Side-chain preferences of an antibody Fv directed at a DUF2835 protein

The target is a DUF2835 domain-containing protein from Gammaproteobacteria, and the sequence used may be one domain of it.

Target: MIFHFSLSIDYQTFLHHYHGQARQILVWSEEGKRLSLPAARFRTFLLHNGVNGRFRLEINAQNSIVSLQRC

Starting Fv: VH: QVQLQESGPGLVEPSGTLSLTCAVSGGSLSNSYAWTWVRQTPGTGLEWIGEIGNGSGWLYNPSLKSRVTISVDKSKNQFSLKLSSVIAADTAAYYCARLNQDTETIDYWGQGTLVTVSS VL: DIQMTQSPSSLSASVGDRVSITCRASQNINNYLNWYQQKPGKAPKLLINAASTLQSGVPSRVSGSGSGTDFTLTISSLQSEDFATYYCQQHSGLHWTFGQGTKVEIK

Predicted starting complex, target first:
Amino acid sequence: MIFHFSLSIDYQTFLHHYHGQARQILVWSEEGKRLSLPAARFRTFLLHNGVNGRFRLEINAQNSIVSLQRC
Amino acid sequence: QVQLQESGPGLVEPSGTLSLTCAVSGGSLSNSYAWTWVRQTPGTGLEWIGEIGNGSGWLYNPSLKSRVTISVDKSKNQFSLKLSSVIAADTAAYYCARLNQDTETIDYWGQGTLVTVSS
Amino acid sequence: DIQMTQSPSSLSASVGDRVSITCRASQNINNYLNWYQQKPGKAPKLLINAASTLQSGVPSRVSGSGSGTDFTLTISSLQSEDFATYYCQQHSGLHWTFGQGTKVEIK
């Protein structure tokens, strides 16, 4: 399964998700799915202005993340 | 099973650049994991240097940030560390490792390689 | 950054002893704490993630507990293969930090 979504999260908002109890970021995909993704998967996309861009997500039949890429 | 092996010069001159390569076998560099460097001295213990993700994103220890570069060569299934402007305090055992982003753990480690900054 | 302080720095024990190692964080880290074992000349080995979840292949005599700022690694009946240095590591912050280590030595 392939999903696409966009994020525009400033640095402090990302830290809030990252330090939260659930440690999740909720997104709506362009395909109409609501996805809850681990904030830790976005650590290496974090810049001074936060986590921004369009992402391509691939998951397997067990809903495990196969890949997450900025596209 | 995934295996990691460090390589590179064991001796670096002060103010030079420490340069190490980690070869990954038994698995591919993928977007499911990040790839990290950790160093260790007998006196100061373990220090996380930074990590790189498959999407060209990276995150570095702020105490080293201006001197650190971590990069990936997918064609060779390798990632690397460069540490510029080295000083005696950079003498350490350097480990490459796999970071599991789902469990937030460092689950596979290389053997480590000692790098000495000579006077 | 978040400082991790281990106690004791070293201990001497005999096979069969129950040993406990503590780790204190400078601020609340919830359960975002890992434990590693390192033997001389070897890389660290992951034992526990999320304060208490044992990794595959880790014997059940090893356990972890705690949350917030105070954490404990316990070995209920020490075996010869358990003589090593143990490190805690927090992953609550963006920048990961390790405790200074606890060396477990044979008495």

The target site includes helical residues such as Leu15, Tyr18, His19, Arg41, Arg43, Thr44 and Phe45, loop residues such as Gln21, Arg23, Leu46 and Leu47, and a strand from Val66 to Arg70. Numbering is sequential along each chain and follows no antibody scheme. All structures are predicted, and every binding outcome is computed from them, not measured. Each trial modifies the working design, the best so far, and is compared with it.

Trial 1. Heavy-chain N31Q, D102S and E104D are combined. Asn31 lies against target Ser67 and Gln69, Asp102 forms a salt bridge with target Arg41, and Glu104 bridges to target Arg23 and hydrogen-bonds to Tyr18. The set is expected to reduce affinity greatly and is dropped. No reliable complex emerges, possibly because one acid is removed and another shortened opposite an arginine-rich surface.

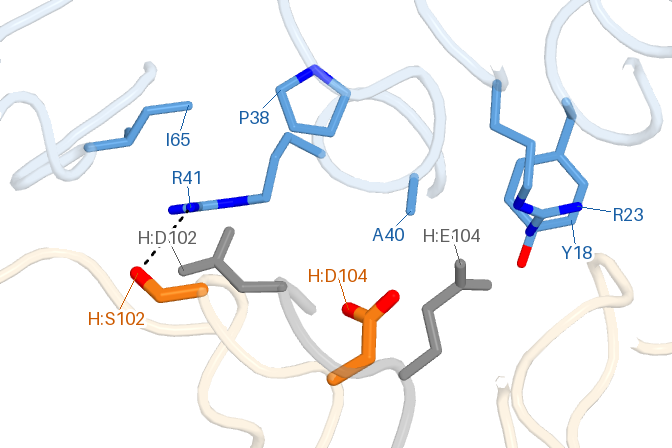
Heavy-chain E104D and D102S near target Tyr18, Arg23 and Arg41, with old side chains gray, new ones orange and target residues blue. In every panel, a dashed line is a polar contact in that particular model; some don't hold up in repeat predictions, and the text doesn't count them.

Trial 2. Heavy-chain N31G and E104Y accompany light-chain Y32T. Asn31 and Glu104 start as above, while Tyr32 rests on target Arg23 and hydrogen-bonds to the Gln21 backbone. A large reduction in affinity is expected. Tyr104 still touches target Arg23 and Ala40 but cannot form a salt bridge, and Gly31 and Thr32 make only faint contact. Weakening the hold on Arg23 from both chains is a likely cause.

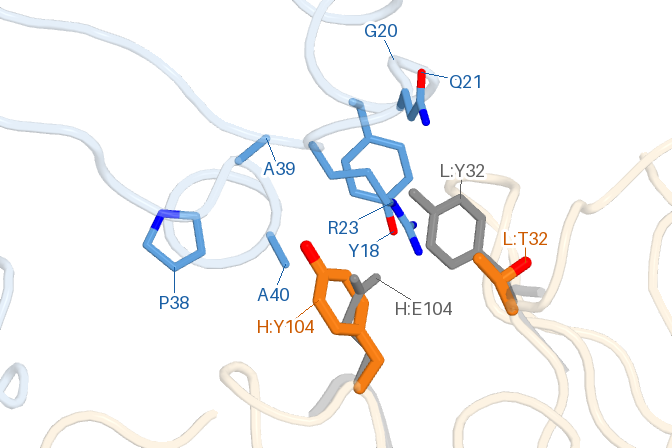
Heavy-chain E104Y and light-chain Y32T near target Tyr18, Gln21, Arg23 and Ala40.

Trial 3. Heavy-chain E51S replaces the salt-bridge partner of target Arg43, and light-chain N30D alters a residue that grazes target Gln21. Together they are expected to reduce affinity sharply. The binding mode becomes uncertain, plausibly because serine cannot balance the arginine's charge.

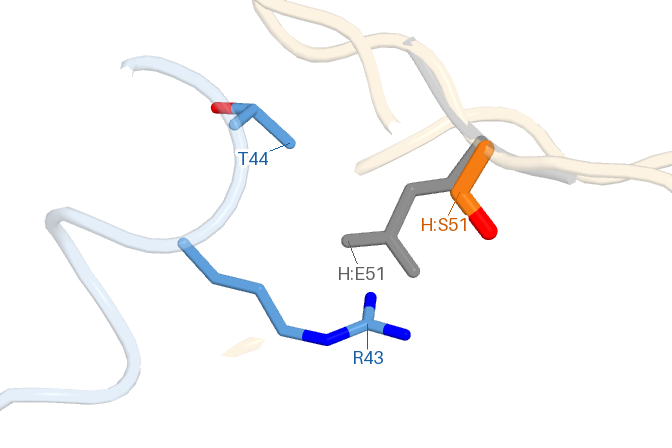
Heavy-chain E51S near target Arg43 and Thr44.

Trial 4. Heavy-chain S32G removes a hydrogen bond to the target Val66 backbone, and heavy-chain G55L enlarges a residue that skims target Phe45. Expected affinity is essentially unchanged, and neither substitution is kept. Gly32 touches the target lightly and Leu55 finds no lasting contact, suggesting that the serine's bond contributes little.

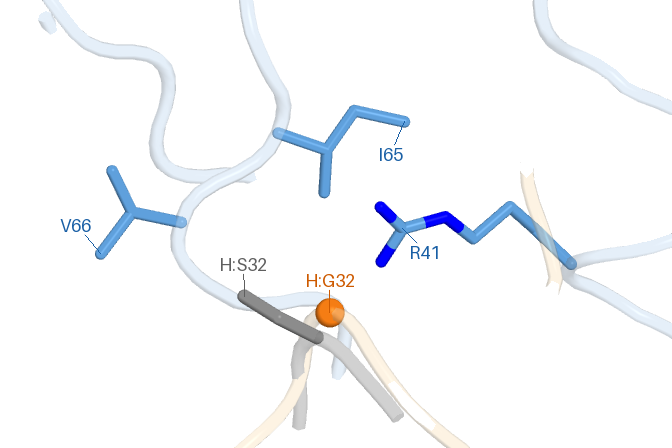
Heavy-chain S32G near target Arg41, Ile65 and Val66.

Trial 5. Heavy-chain W58N and Q101I join light-chain W96Y. Trp58 shares a backbone hydrogen bond with target Thr44, Gln101 contacts target Arg41, and Trp96 contacts target Arg43. The set is expected to leave affinity about level and is not adopted. Asn58 loses the bond, but Ile101 meets target Ala40 and Arg41, Tyr96 stays on Arg43, and heavy-chain Glu104 gains a salt bridge to Arg43. Gains and losses may cancel.

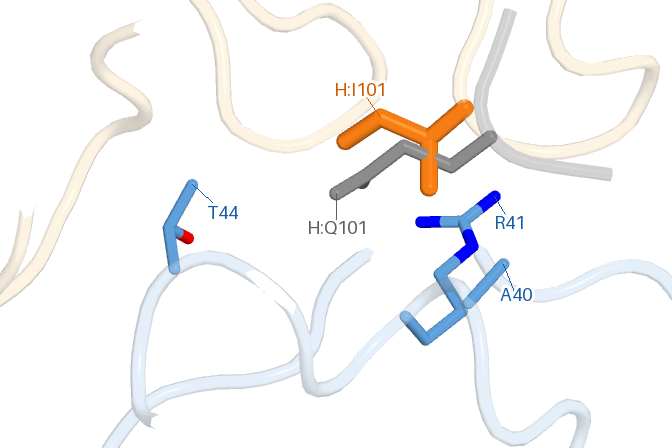
Heavy-chain Q101I near target Ala40, Arg41 and Thr44.

Trial 6. Heavy-chain E51H, G53L and G57L change the partner of target Arg43 and two glycines that brush target Thr44. Expected affinity falls steeply. With no dependable placement of the Fv, the cause is uncertain: histidine lacks the negative charge, and the leucines may crowd or distort the loop.

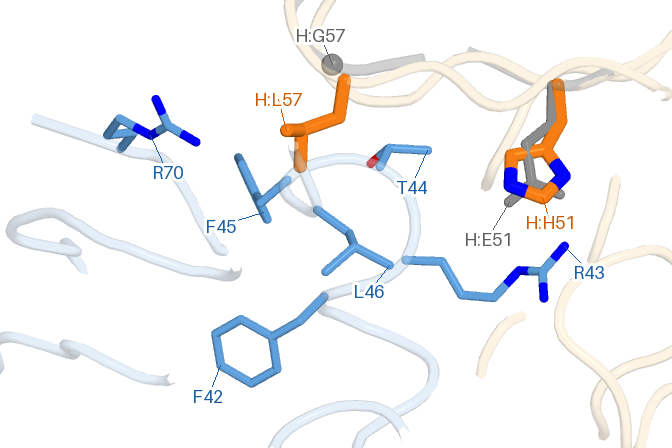
Heavy-chain G57L and E51H, overlaid on the working design's pose, near target Arg43, Thr44 and Phe45.

Trial 7. Heavy-chain S32N and Q101L replace the residues that hydrogen-bond to the target Val66 backbone and lie against target Arg41, respectively. The pair is expected to enhance affinity and enters the working design. Asn32 keeps the Val66 bond and adds one to Arg41, while Leu101 settles against target Arg43. An amide can make several hydrogen bonds, and leucine suits arginine's aliphatic stem. These gains apparently outweigh the lost contact of heavy-chain Glu51 with target Thr44 and the lost bond from light-chain Tyr32 to target Gln21.

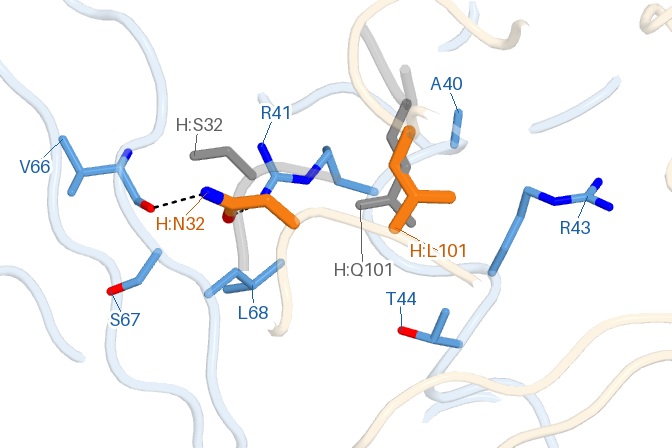
Heavy-chain S32N and Q101L near target Arg41, Arg43 and Val66.

Trial 8. Heavy-chain N31E and G55Y alter marginal contacts, Asn31 with target Arg41, Leu68 and Gln69, and Gly55 with target Thr44. They are expected to reduce affinity substantially. Glu31 has no stable partner, Tyr55 only grazes target Gln69, and heavy-chain Asn32 loses its bond to target Val66. These modest changes do not fully explain the loss.

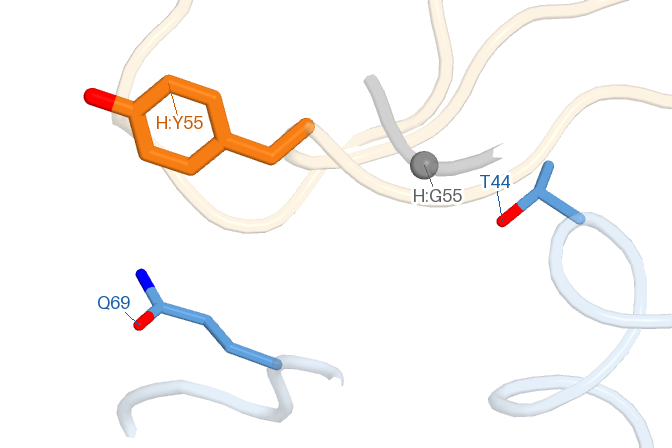
Heavy-chain G55Y near target Thr44 and Gln69.

Trial 9. Light-chain N30Y changes a residue now without persistent target contact, and light-chain W96L changes one resting on target Arg43. Enhanced affinity is expected, and both are carried forward. Tyr30 reaches target Gln21, probably helped by its long, flat side chain. Leu96 largely withdraws from Arg43, but heavy-chain Leu99 now meets that arginine, and heavy-chain Asn32 lies against target Arg41. Removing the bulky indole may permit this repacking.

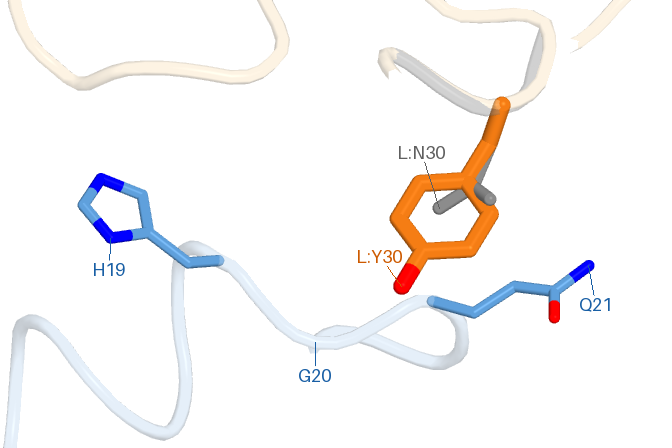
Light-chain N30Y near target His19, Gly20 and Gln21.

Trial 10. Heavy-chain S56P replaces a serine that lightly touches target Thr44 and Phe45, while light-chain N31S affects a residue with no regular contact. No appreciable change in affinity is expected, so the working design stands. Pro56 sits against Phe45 and heavy-chain Asn31 meets target Ser67. Perhaps offsetting this, heavy-chain Leu99 and Leu101 lose their packing with target Arg43, and heavy-chain Asn32 its bond to target Val66.

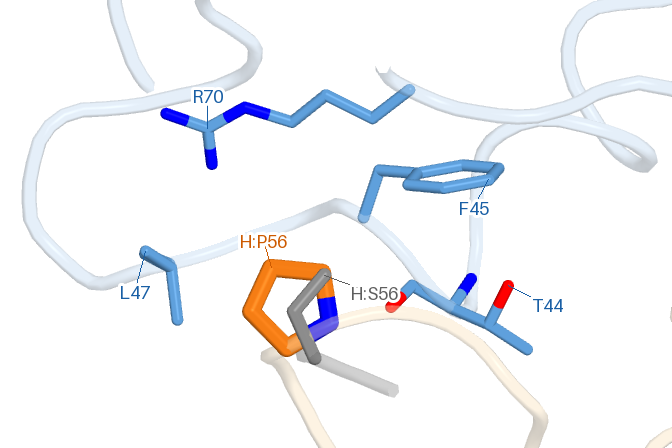
Heavy-chain S56P near target Thr44, Phe45 and Leu47.

Trial 11. Heavy-chain L101R is paired with light-chain L94Y. Leu101 contacts target Arg41 and Arg43, while Leu94 nestles among target Leu15, Tyr18 and Leu46 and hydrogen-bonds to Arg43 through its backbone. The pair is expected to reduce affinity severely. No credible complex is modelled. Arg101 may be repelled by the target arginines, and tyrosine may be too large for the hydrophobic patch.

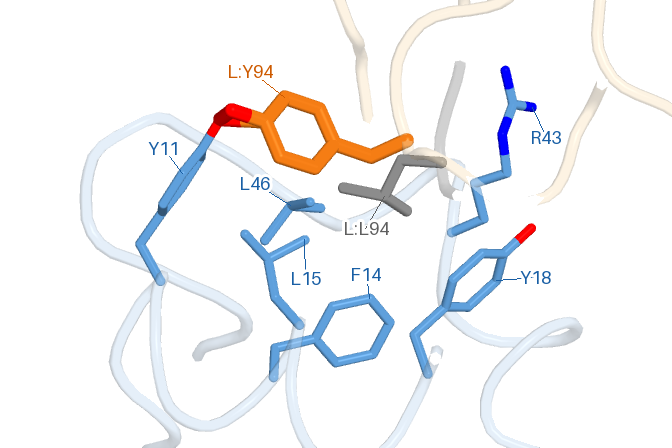
Light-chain L94Y near target Leu15, Tyr18, Arg43 and Leu46.

Trial 12. Light-chain Y30N, S92F and L94S alter the contact with target Gln21, a residue whose backbone bonds to target Arg23, and the leucine in the hydrophobic patch. A large drop in affinity is expected. Asn30 disengages, while Phe92 retains the backbone bond. Ser94 still touches target Tyr18 but leaves Leu15 and Leu46. New backbone hydrogen bonds to target His19 and Leu46 apparently cannot replace the lost packing.

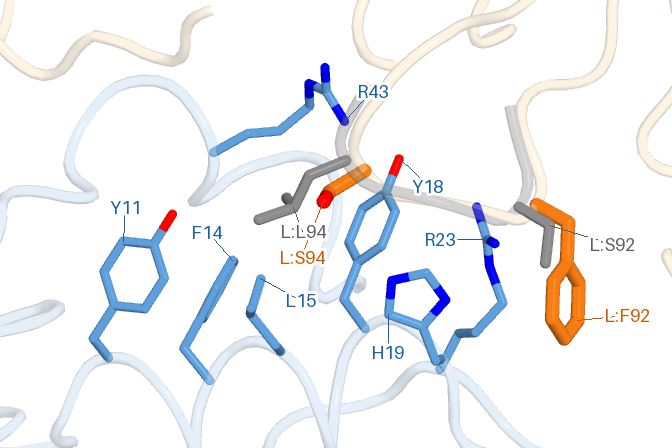
Light-chain L94S and S92F near target Leu15, Tyr18, His19 and Arg23.

Trial 13. Heavy-chain L59A trims a residue that skims target Tyr11 and Arg43, and heavy-chain D102Q neutralizes the salt-bridge partner of target Arg41. This is expected to reduce affinity. Ala59 loses contact, Gln102 only brushes Arg41, and heavy-chain Asn32 no longer rests on it. A neutral amide is probably a poor stand-in for the carboxylate.

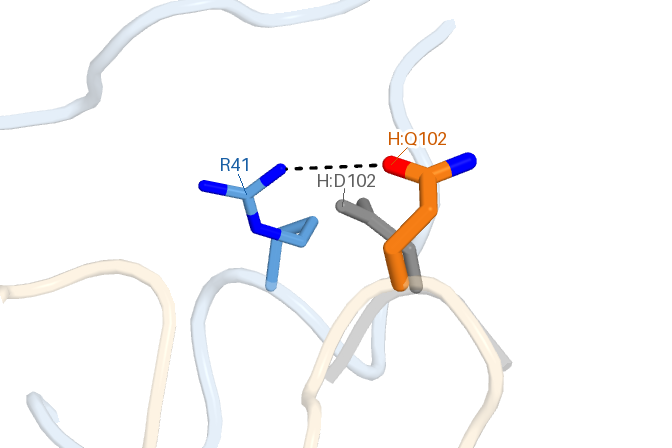
Heavy-chain D102Q near target Arg41.

Trial 14. Heavy-chain E51R and S56A accompany light-chain L94Q. Glu51 pairs with target Arg43, Ser56 grazes target Thr44 and Phe45, and Leu94 occupies the hydrophobic patch. Affinity is expected to be greatly reduced. The predicted arrangement is unreliable, consistent with placing like charges together and a polar amide on a nonpolar surface.

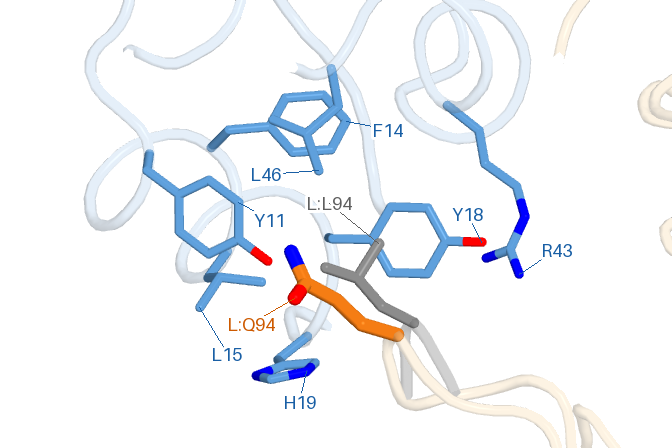
Light-chain L94Q, overlaid on the working design's pose, near target Leu15, Tyr18 and Leu46.

Trial 15. Heavy-chain N54L and S56P join light-chain S92K. Asn54 has no consistent contact, Ser56 skims target Thr44 and Phe45, and Ser92 bonds through its backbone to target Arg23. The combination is expected to enhance affinity and becomes the working design. Pro56 lies against target Phe45 and Leu47, Lys92 keeps the backbone bond and reaches target His19, and Leu54 remains unengaged. The added packing probably helps, although proline brought no net gain in trial 10 and cannot be credited alone.

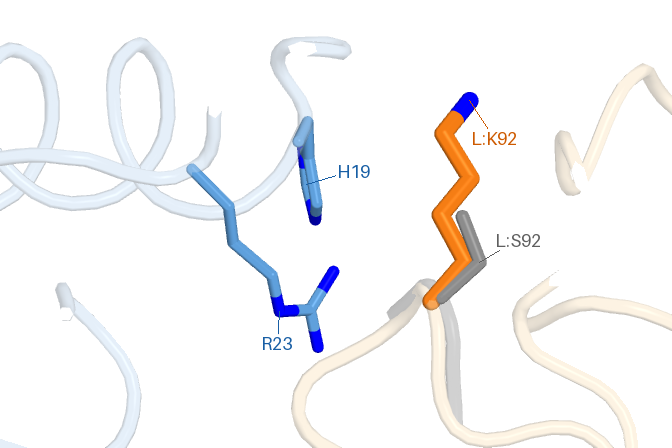
Light-chain S92K near target His19 and Arg23.

Trial 16. Heavy-chain P56S and E104D are combined with light-chain H91Y. Pro56 contacts target Phe45 and Leu47, Glu104 bridges to target Arg23 and rests on it and Ala40, and the His91 backbone bonds to Arg23. The expected result is a large reduction in affinity. Ser56 makes only slight contact. Asp104 keeps the salt bridge without the packing, so side-chain length may matter alongside charge. Tyr91 retains its bond, but light-chain Lys92 loses its own to Arg23.

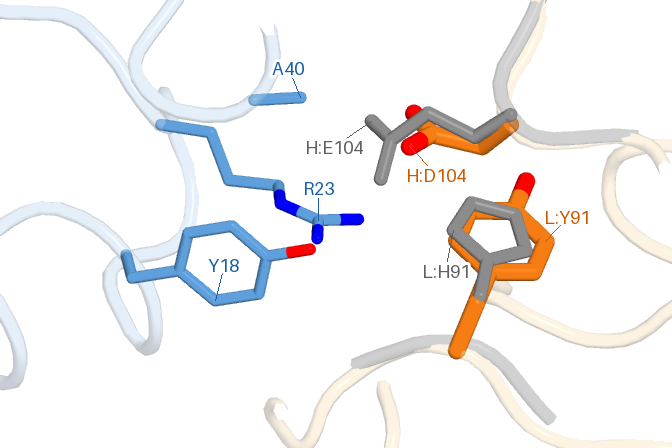
Heavy-chain E104D and light-chain H91Y near target Tyr18, Arg23 and Ala40.

Trial 17. Heavy-chain D102Y and light-chain Y30S and K92Y replace residues that engage target Arg41, Gln21 and His19, respectively. They are expected to reduce affinity drastically. Tyr92 preserves the lysine's contacts, but Ser30 disengages and Tyr102 trades the salt bridge for contact with target Pro38. Packing around target Arg43 and Leu47 also thins. New hydrogen bonds from heavy-chain Asn31 to Arg41 seem insufficient compensation.

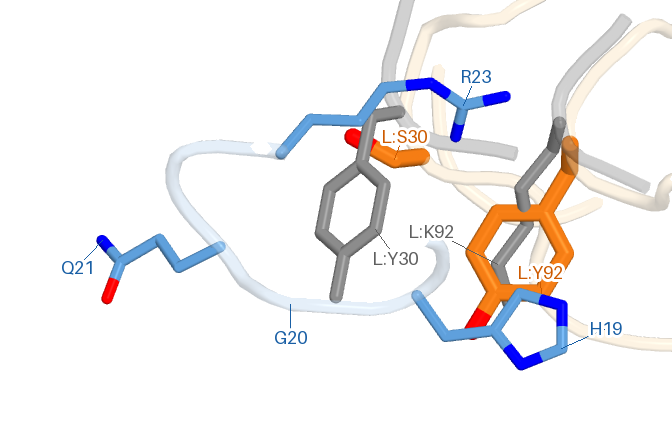
Light-chain K92Y and Y30S near target His19, Gln21 and Arg23.

Trial 18. Heavy-chain A34I and L59F enlarge residues that graze target Thr44 and rest on target Arg43, respectively. Expected affinity drops sharply. Ile34 contacts Arg43 and Thr44, and Phe59 contacts Arg43 and target Leu46, but heavy-chain Leu99 and Asp102 lose their packing against target Arg43 and Arg41. The added bulk may disturb an already close fit.

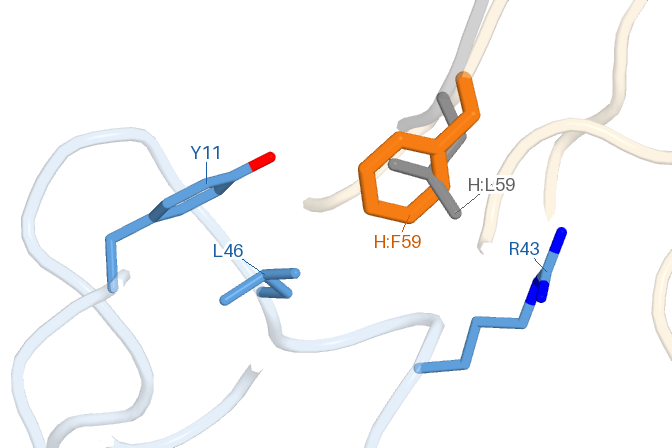
Heavy-chain L59F near target Tyr11, Arg43 and Leu46.

The best design is that of trial 15, carrying heavy-chain S32N, N54L, S56P and Q101L and light-chain N30Y, S92K and W96L. Its interface is modelled with confidence, and its expected affinity is greatly enhanced over the start.

Final Fv: VH: QVQLQESGPGLVEPSGTLSLTCAVSGGSLSNNYAWTWVRQTPGTGLEWIGEIGLGPGWLYNPSLKSRVTISVDKSKNQFSLKLSSVIAADTAAYYCARLNLDTETIDYWGQGTLVTVSS VL: DIQMTQSPSSLSASVGDRVSITCRASQNIYNYLNWYQQKPGKAPKLLINAASTLQSGVPSRVSGSGSGTDFTLTISSLQSEDFATYYCQQHKGLHLTFGQGTKVEIK

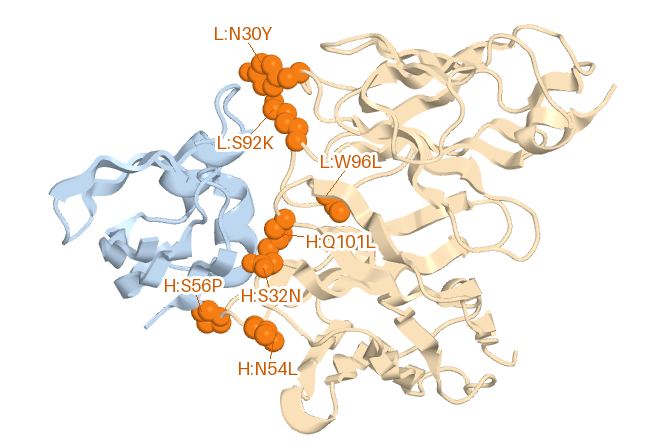
The final complex, with the target pale blue, the binder pale orange and side chains that differ from the start as orange spheres.

Because substitutions were always combined, preferences at single positions are inferences. The predictions favor an acid for each of three target arginines: heavy-chain Glu104 for Arg23, Asp102 for Arg41 and Glu51 for Arg43. Supporting contacts come from light-chain Tyr32 and the backbone at light-chain positions 91 and 92 for Arg23, heavy-chain Asn32 for Arg41, and heavy-chain Leu59, Leu99 and Leu101 for Arg43.

They also favor a mid-sized hydrophobic residue, light-chain Leu94, against target Leu15, Tyr18 and Leu46. At the edges, the preferred design places heavy-chain Pro56 on target Phe45 and Leu47, light-chain Tyr30 on target Gln21, and light-chain Lys92 on target His19, while heavy-chain Asn31 and Asn32 hydrogen-bond to the target strand's backbone. The predictions disfavor removing or shortening the acids, adding positive charge at heavy-chain position 51 or 101, making light-chain position 94 polar or aromatic, and crowding target Arg43 and Thr44 with larger side chains.